Mutating a nanobody against a Gallaecimonas acetyltransferase

The target is [ribosomal protein bS18]-alanine N-acetyltransferase from Gallaecimonas: MTFSTASPADLPALQFIESHQDYPWSETQLASCFGEGYRVRLLWQDNLTVGFSICQRVLDESTLFNICVLPACRGLGFGKLLMDDLIVEARAAGDSAIFLEVRASNSEAIGLYRRMGFEEVGRRKGYYPTVSTREDALVMRFSLDKV

The starting nanobody, numbered sequentially along its chain: QVQLQESGGGLVQAGGSLRLSCAASGSLDDLNRFGWYRQAPGKEREFVAGIDWDGRTRYADSVKGRFTISRDNAKNTVYLQMNSLKPEDTAVYYCAVRLIVFGGTGPGGIALKAYWGQGTQVTVSS

Modelled complex:
């Protein structure tokens, strides 16, 4: 298993993996993740891109915007590898915290984040749009405070 | 949009105290994170102290035990009590707030934003 930092040339791989999500980001949204402060990481198994993460740093905080693993590769610990990669980089950069927002119904992802040390710090009513309604978001924080 | 206004800077003798204020106006989300930063001439801006919406604080090593950050949520105001001031504390002090902005900005409809005040000068003389 290896990591690489994505460039715009990797957009087709991101689009392919993202297309398997229940609420996939558009091509335009994915393409906009190569601006200032963004960090897009690809996880490789041999020559196959099996997952990615997208985060942005602002000042001393990082936010995980998206994390995705191919359906056939789920349950193999690759989500944890992507999260570990994010945490290692955030600590090396001196971040005070990592934030994420996750659909309240995504119990598997929430379970992973809690096991890794993320804590719930808020809930946003109707944050995620759906076709005909809205779904709540859970806001979680990983503290990097060393004092 | 958020606007920040710092006040309370000035000239003070070494060993003295000052209290800085940062008043926020505009739309703040519930998970706002305030911080004080400072920039001395010829140096990069550095973190001084931070306070989260839930009152959790953090401090740079150089100011621990001397500076205290606090907040008044009713007034949307953050304070920096600076005690035992040293000439090395001389700088322009900036207030900043970090927000998560929803809808129409950035990928996934989310954007991280940081808003800054214009700064207030603190000068500590021997």
């Amino acid at each position: 298993m290896t990591f690489s930092t994505a460039s715009p040339a990797d957009l087709p791989a991101l689009q392919f993996i993202e297309s398997h999500q229940d609420y996939p980001w558009s091509e335009t949204q994915l393409a906009s993740c190569f601006g200032e402060g963004y960090r897009v990481r690809l996880l490789w198994q041999d020559n196959l891109t099996v997952g990615f993460s997208i985060c942005q740093r602002v000042l001393d905080e990082s936010t995980l915007f998206n994390i995705c693993v191919l359906p056939a590769c789920r349950g193999l610990g690759f989500g944890k590898l992507l999260m570990d990669d994010l945490i290692v980089e955030a600590r090396a950069a001196g971040d005070s915290a990592i934030f994420l927002e996750v659909r309240a119904s995504n119990s598997e992802a929430i379970g992973l984040y809690r096991r890794m040390g993320f804590e719930e710090v808020g809930r946003r009513k109707g944050y995620y749009p759906t076709v005909s309604t809205r779904e709540d978001a859970l806001v979680m924080r990983f503290s990097l405070d060393k004092v | 949009q958020v606007q920040l206004q710092e006040s309370g800077g000035g000239l003070v003798q070494a060993g003295g105290s000052l209290r800085l204020s940062c008043a926020a106006s505009g739309s703040l989300d519930d998970l706002n994170r305030f911080g004080w930063y400072r920039q001395a001439p010829g140096k990069e801006r550095e973190f001084v102290a931070g306070i989260d919406w839930d009152g959790r604080t953090r401090y740079a090593d150089s100011v621990k035990g001397r500076f205290t950050i606090s907040r008044d949520n009713a007034k949307n105001t953050v304070y920096l009590q600076m005690n035992s001031l040293k000439p090395e504390d001389t700088a322009v002090y900036y207030c900043a707030v970090r927000l998560i902005v929803f809808g129409g900005t950035g990928p996934g409809g989310i954007a991280l934003k940081a808003y800054w005040g214009q700064g207030t000068q603190v000068t500590v003389s021997s």

All structures and binding effects here are computed estimates, untested by experiment.

The first design makes Phe102→Thr and Leu112→Arg in the binder's CDR3. Phe102 rests against the target's Glu101, Arg124 and Tyr127, and Leu112 against its Val58 and Thr63. The pair appears to improve predicted binding and becomes the current lead. Thr102 makes only light contact, but Arg112 forms a salt bridge with target Glu101 and a backbone hydrogen bond to Gln56. That charge pairing plausibly outweighs the bridges lost from binder Asp54 and Arg56, though neither mutation is tested alone.

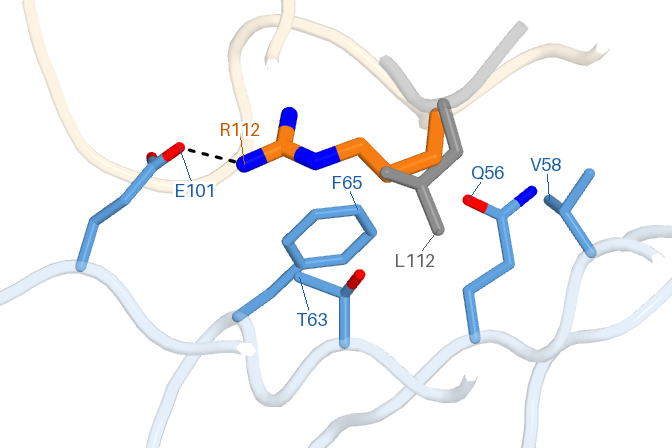
Leu112→Arg near target Gln56, Thr63 and Glu101, with the old side chain gray, the new one orange and target residues blue. These views use one predicted model apiece and draw its polar contacts as dashes; the text counts only contacts that most of the models share.

Next come Leu31→Arg in CDR1 and Arg98→Val in CDR3. Leu31 touches target Val121 and Val139, while Arg98 bridges to target Asp60 and Glu61. The modeled association is about unchanged, so the lead stays. Arg31 sits near the target's like-charged Arg124, and Val98 retains contact with Leu59 and Glu61. Binder Arg33 picks up Asp60, perhaps compensating for the lost bridges.

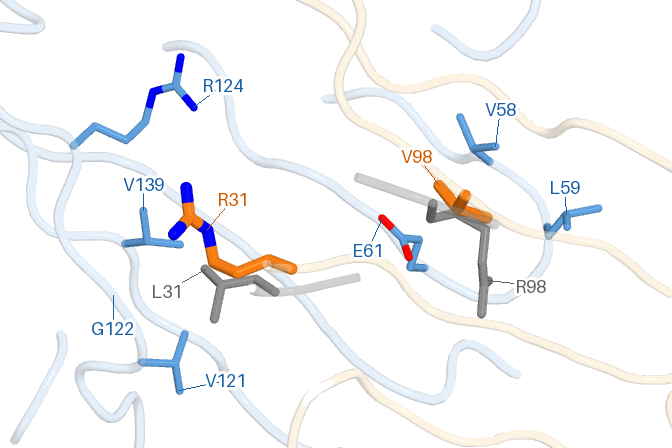
Arg98→Val and Leu31→Arg with target Leu59, Glu61, Arg124 and Val139.

Arg98→Tyr again replaces that bridging arginine, alongside Pro107→Glu, where the CDR3 proline leans on target Trp25. This variant is predicted to lose much affinity and is dropped. Glu107 pairs with target Arg103, but the pose shifts, bringing binder Asp52 near the target's acidic Glu61. Since valine at 98 was tolerated, tyrosine's bulk or the proline replacement seems a likelier cause than the missing charge alone.

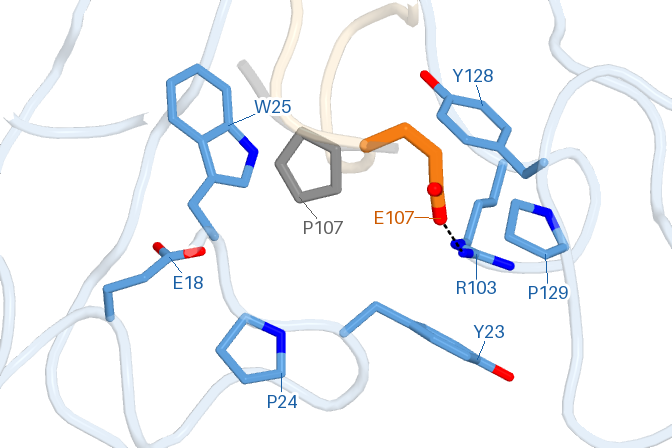
Pro107→Glu with target Trp25, Arg103 and Tyr128.

Another design combines Asp52→Tyr in CDR2 with Ile100→Phe and Ile110→Tyr in CDR3. Asp52 pairs with target Arg141, Ile100 contacts target Phe99 and Val139, and Ile110 has no stable partner. With these in place, predicted binding falls, and the lead stands. Tyr52 trades the bridge for a hydrogen bond to target Glu61, Phe100 loses Val139, and Tyr110 stays unengaged. Binder Arg33 and Trp53 leave target Phe99, suggesting the new rings crowd that patch.

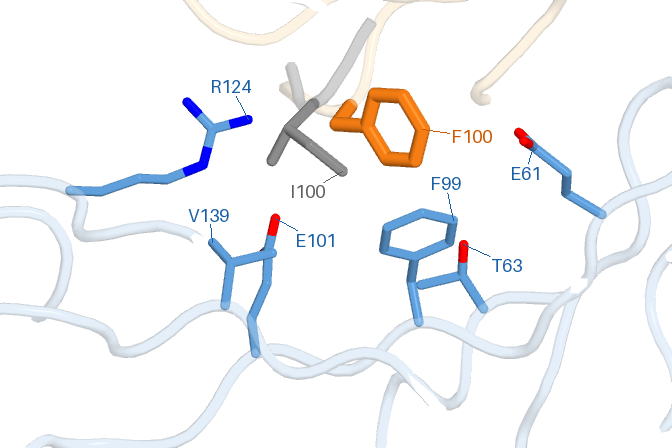
Ile100→Phe with target Phe99, Arg124 and Val139.

Gly104→Ser and Gly108→Ser alter CDR3 glycines that graze the target, the first at Tyr127 and Arg134, the second at Trp25 and Gln29. Computed binding is on par with the current lead, which is kept. Both serines remain peripheral, which probably explains their small effect.

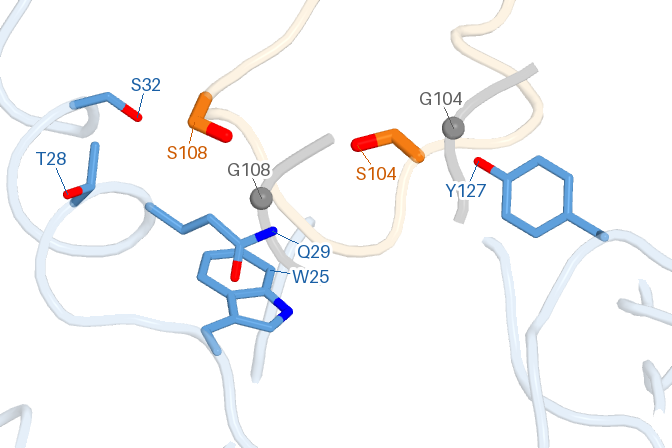
Gly104→Ser and Gly108→Ser with target Gln29, Ser32 and Tyr127.

Also in CDR3 are Val101→Pro, Gly106→Lys and Gly109→Ile. Val101 brushes target Glu101 and Tyr127, Gly109 brushes Gln29, and Gly106 has no lasting contact. The modeled complex suggests tighter binding, making this the current lead. Pro101 forms a backbone hydrogen bond to target Arg124, and binder Asp54 regains target Arg141. Lys106 and Ile109 contribute little direct contact. Adding proline and removing glycines may stiffen the loop usefully, but their shares cannot be separated.

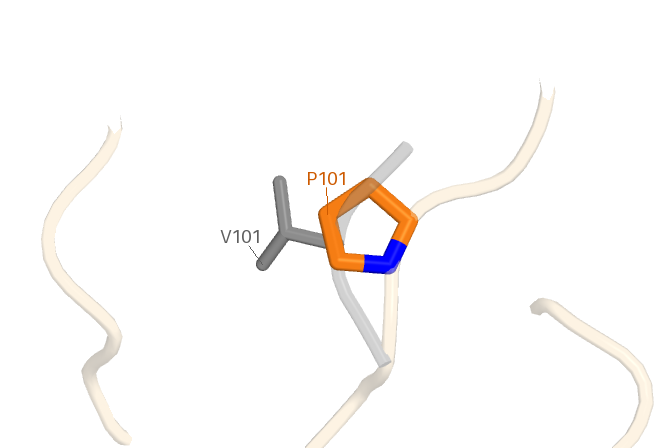
Val101→Pro in the binder.

In CDR1, Leu31→Val shortens a residue touching target Val121, Arg124 and Val139, while Arg33→Lys replaces one that bridges to Glu61 and lies against Phe99. Predicted binding appears badly impaired, and both are discarded. No reliable pose emerges, so any explanation is tentative: valine reaches less far, and lysine lacks arginine's flat guanidinium group.

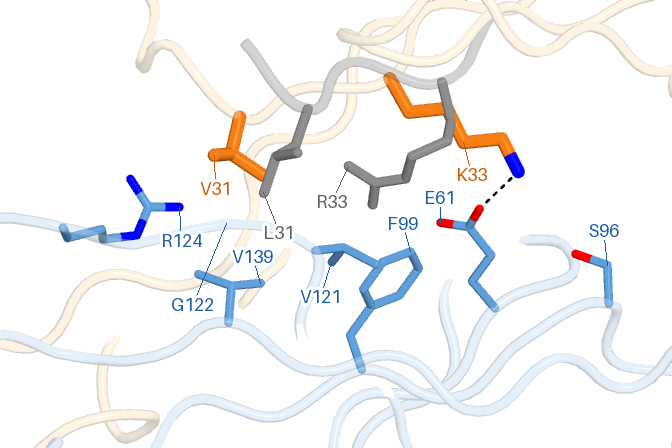
Arg33→Lys and Leu31→Val with target Glu61, Phe99, Val121 and Val139.

Ala111→Val and Lys113→Met change CDR3 residues in light contact with target Tyr38 and Gln56, and with Val58, respectively. The modeled association is far weaker than the lead's, so neither is kept. Neither replacement holds a contact, and binder Asp30 loses its bridge to target Arg124. The local contacts do not explain so large a drop.

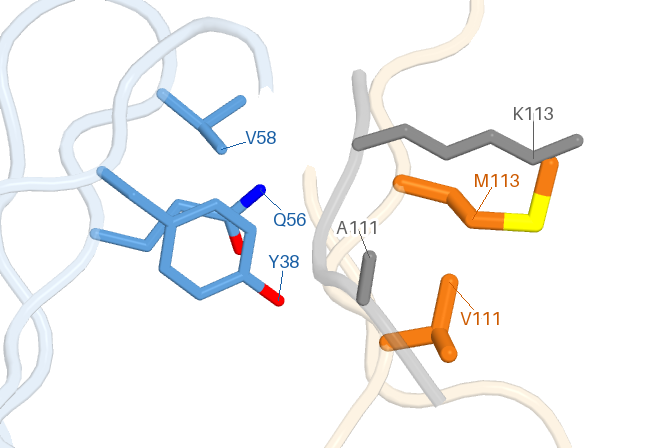
Ala111→Val and Lys113→Met with target Tyr38, Gln56 and Val58.

The next design has Arg56→Tyr in CDR2, plus Arg112→Leu and Ala114→Leu. Arg56 sits near the target's like-charged Arg141, Arg112 engages its Gln56, Phe65, Glu101 and Tyr127, and Ala114 touches its Leu59. This variant is expected to lose much affinity and is set aside. Tyr56 hydrogen-bonds to target Ser143 and Leu114 keeps Leu59, but Leu112 contacts only Val58. Losing arginine's polar network is a likely contributor, consistent with the first design.

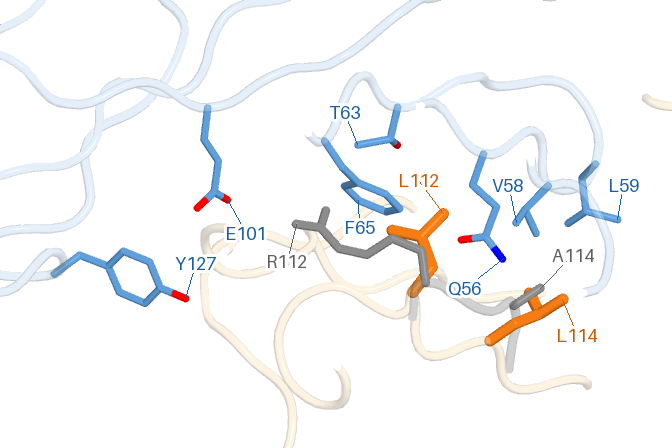
Arg112→Leu and Ala114→Leu with target Val58, Leu59, Glu101 and Tyr127.

Asp30→Glu in CDR1 comes with Asp54→Phe and Arg58→Ala in CDR2. The originals bridge to target Arg124, Arg141 and Asp60, respectively. With these mutations, predicted binding falls sharply, leaving the lead in place. The complex cannot be modeled with confidence. Removing complementary charges at 54 and 58 is a reasonable suspect.

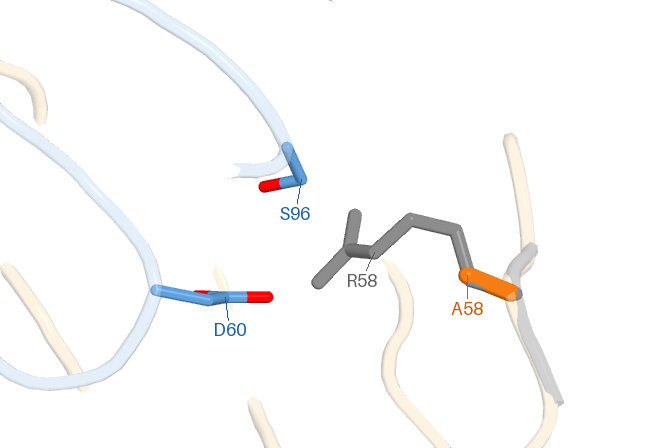
Arg58→Ala, overlaid on the earlier pose, with target Asp60 and Ser96.

Arg56→Lys changes the residue beside target Arg141, and Thr102→Ile the one against target Arg124. The prediction is much looser binding, so the lead remains. Lys56 preserves the like-charge pairing, while Ile102 adds a backbone hydrogen bond to target Tyr127. Binder Leu31, Trp53 and Ile100 each lose contact, which may matter more, though the cause is unclear.

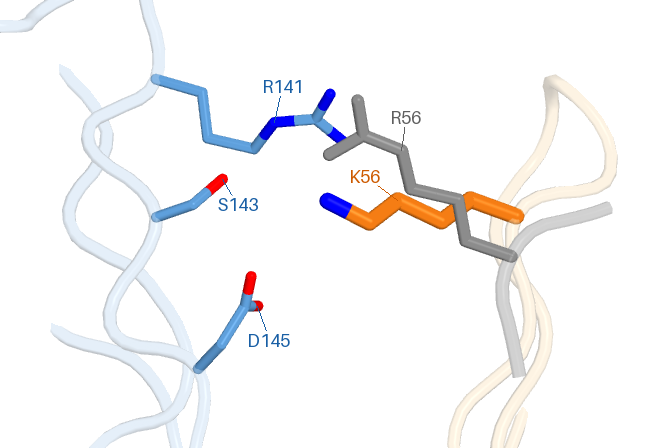
Arg56→Lys with target Arg141, Ser143 and Asp145.

Asp54→Met, Gly108→Asp and Ala111→Gly replace a salt-bridge partner of target Arg141 and two residues skimming its Tyr38. The model suggests much weaker binding, and the design is dropped. None of the replacements keeps a stable contact, and binder Asp52 also loses Arg141. Leaving that arginine without its acidic partners probably hurts.

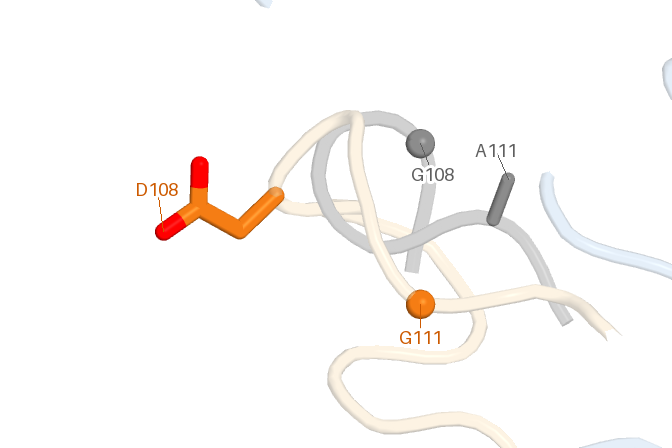
Gly108→Asp and Ala111→Gly, with the old binder overlaid on the new pose.

Ile100→His, Gly108→Leu and Ala111→Arg follow. Ile100 lies against target Phe99, Arg124 and Val139, while the other two skim Tyr38. The mutations appear to leave predicted binding level, and the lead is unchanged. His100 retains Phe99 and Val139 and hydrogen-bonds to target Glu101, Leu108 reaches Tyr127, and Arg111 stays peripheral. Preserving contact with Val139 may help histidine fit where phenylalanine lost it.

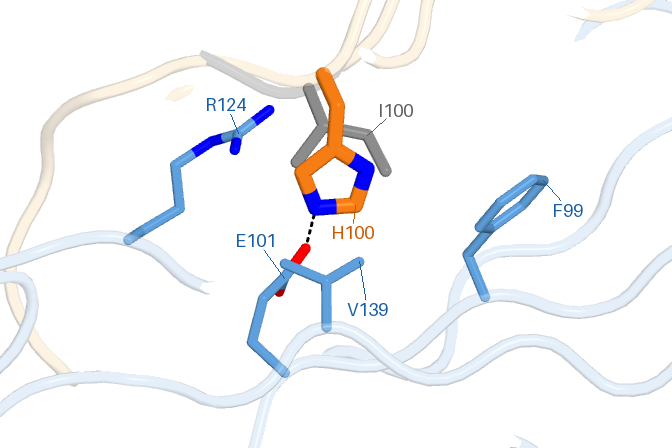
Ile100→His with target Phe99, Glu101 and Val139.

Asp30→Tyr replaces the acid paired with target Arg124, together with Ala111→Val near target Tyr38 and Gln56. Relative to the lead, the modeled association weakens greatly, and neither carries forward. Tyr30 only grazes Arg124, so the missing bridge probably matters. Both designs with Val111 fare badly, however, so it may share responsibility.

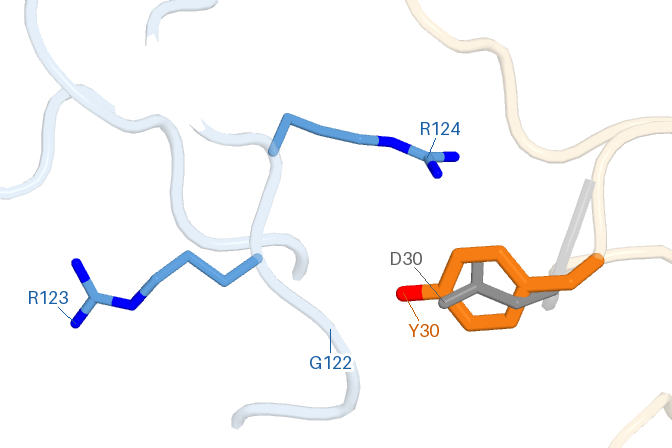
Asp30→Tyr with target Gly122, Arg123 and Arg124.

Arg33→Lys returns at the contact with target Glu61 and Phe99, now with Gly104→Ser near target Tyr127. The variant is predicted to lose much affinity and is discarded. Again there is no trustworthy pose. Ser104 was tolerated in an earlier background and both Lys33 designs behave alike, which points toward a need for arginine.

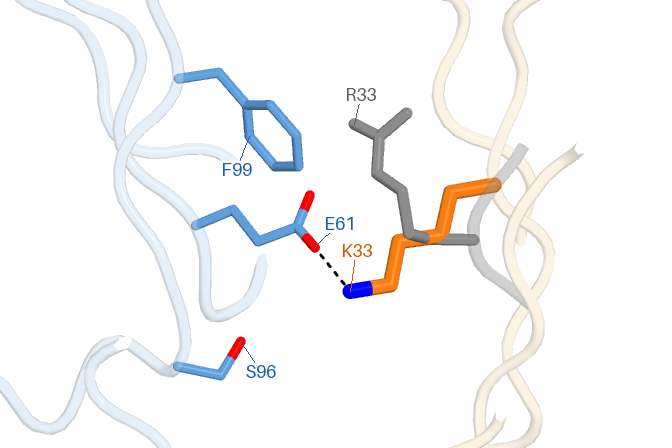
Arg33→Lys with target Glu61, Ser96 and Phe99.

Leu31→Ile and Ala111→Ser revisit the residues against target Val121, Arg124 and Val139, and beside target Tyr38 and Gln56. Predicted binding falls, and the lead holds. Ser111 remains marginal, Ile31 only brushes leucine's partners, and binder Ile100 loses Val139. Branching near the backbone may suit position 31 poorly, since the valine design also suffered while the arginine design did not.

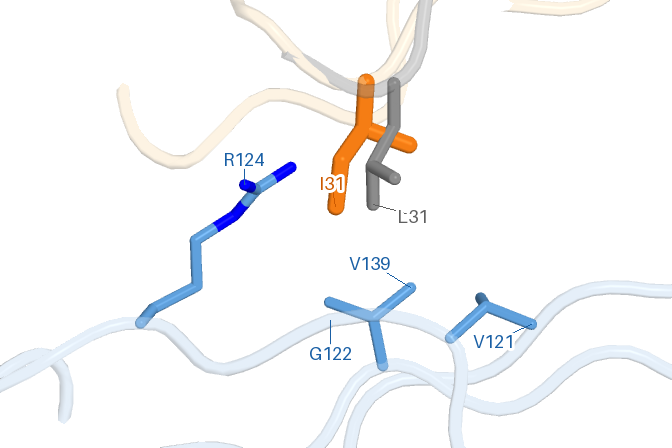
Leu31→Ile with target Val121, Arg124 and Val139.

The best design overall carries Val101→Pro, Phe102→Thr, Gly106→Lys, Gly109→Ile and Leu112→Arg. It has a confidently modeled interface and is predicted to bind far better than the start: QVQLQESGGGLVQAGGSLRLSCAASGSLDDLNRFGWYRQAPGKEREFVAGIDWDGRTRYADSVKGRFTISRDNAKNTVYLQMNSLKPEDTAVYYCAVRLIPTGGTKPGIIARKAYWGQGTQVTVSS

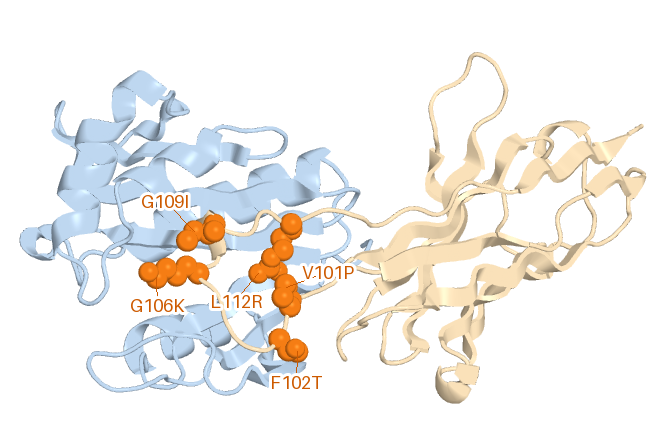
The final complex, with the target pale blue, the binder pale orange and mutated side chains as orange spheres.

For this target, the predictions favor complementary charges around a hydrophobic patch. On the binder, keep Asp30 facing target Arg124, Asp52 and Asp54 facing Arg141, and arginines at 33, 58 and 112 facing Glu61, Asp60 and Glu101. Cover target Phe99, Val121 and Val139 with binder Leu31, Trp53 and isoleucine or histidine at 100, and retain the CDR3 backbone bonds to target Arg124. Binder Tyr37, Arg98, Ala114 and Trp116 meet target Leu59, with valine also tolerated at 98.

The predictions argue against lysine at 33, valine or isoleucine at 31, valine at 111, uncharged replacements for the bridging aspartates, and extra rings crowding target Phe99. Because the mutations come in groups, these preferences remain inferences.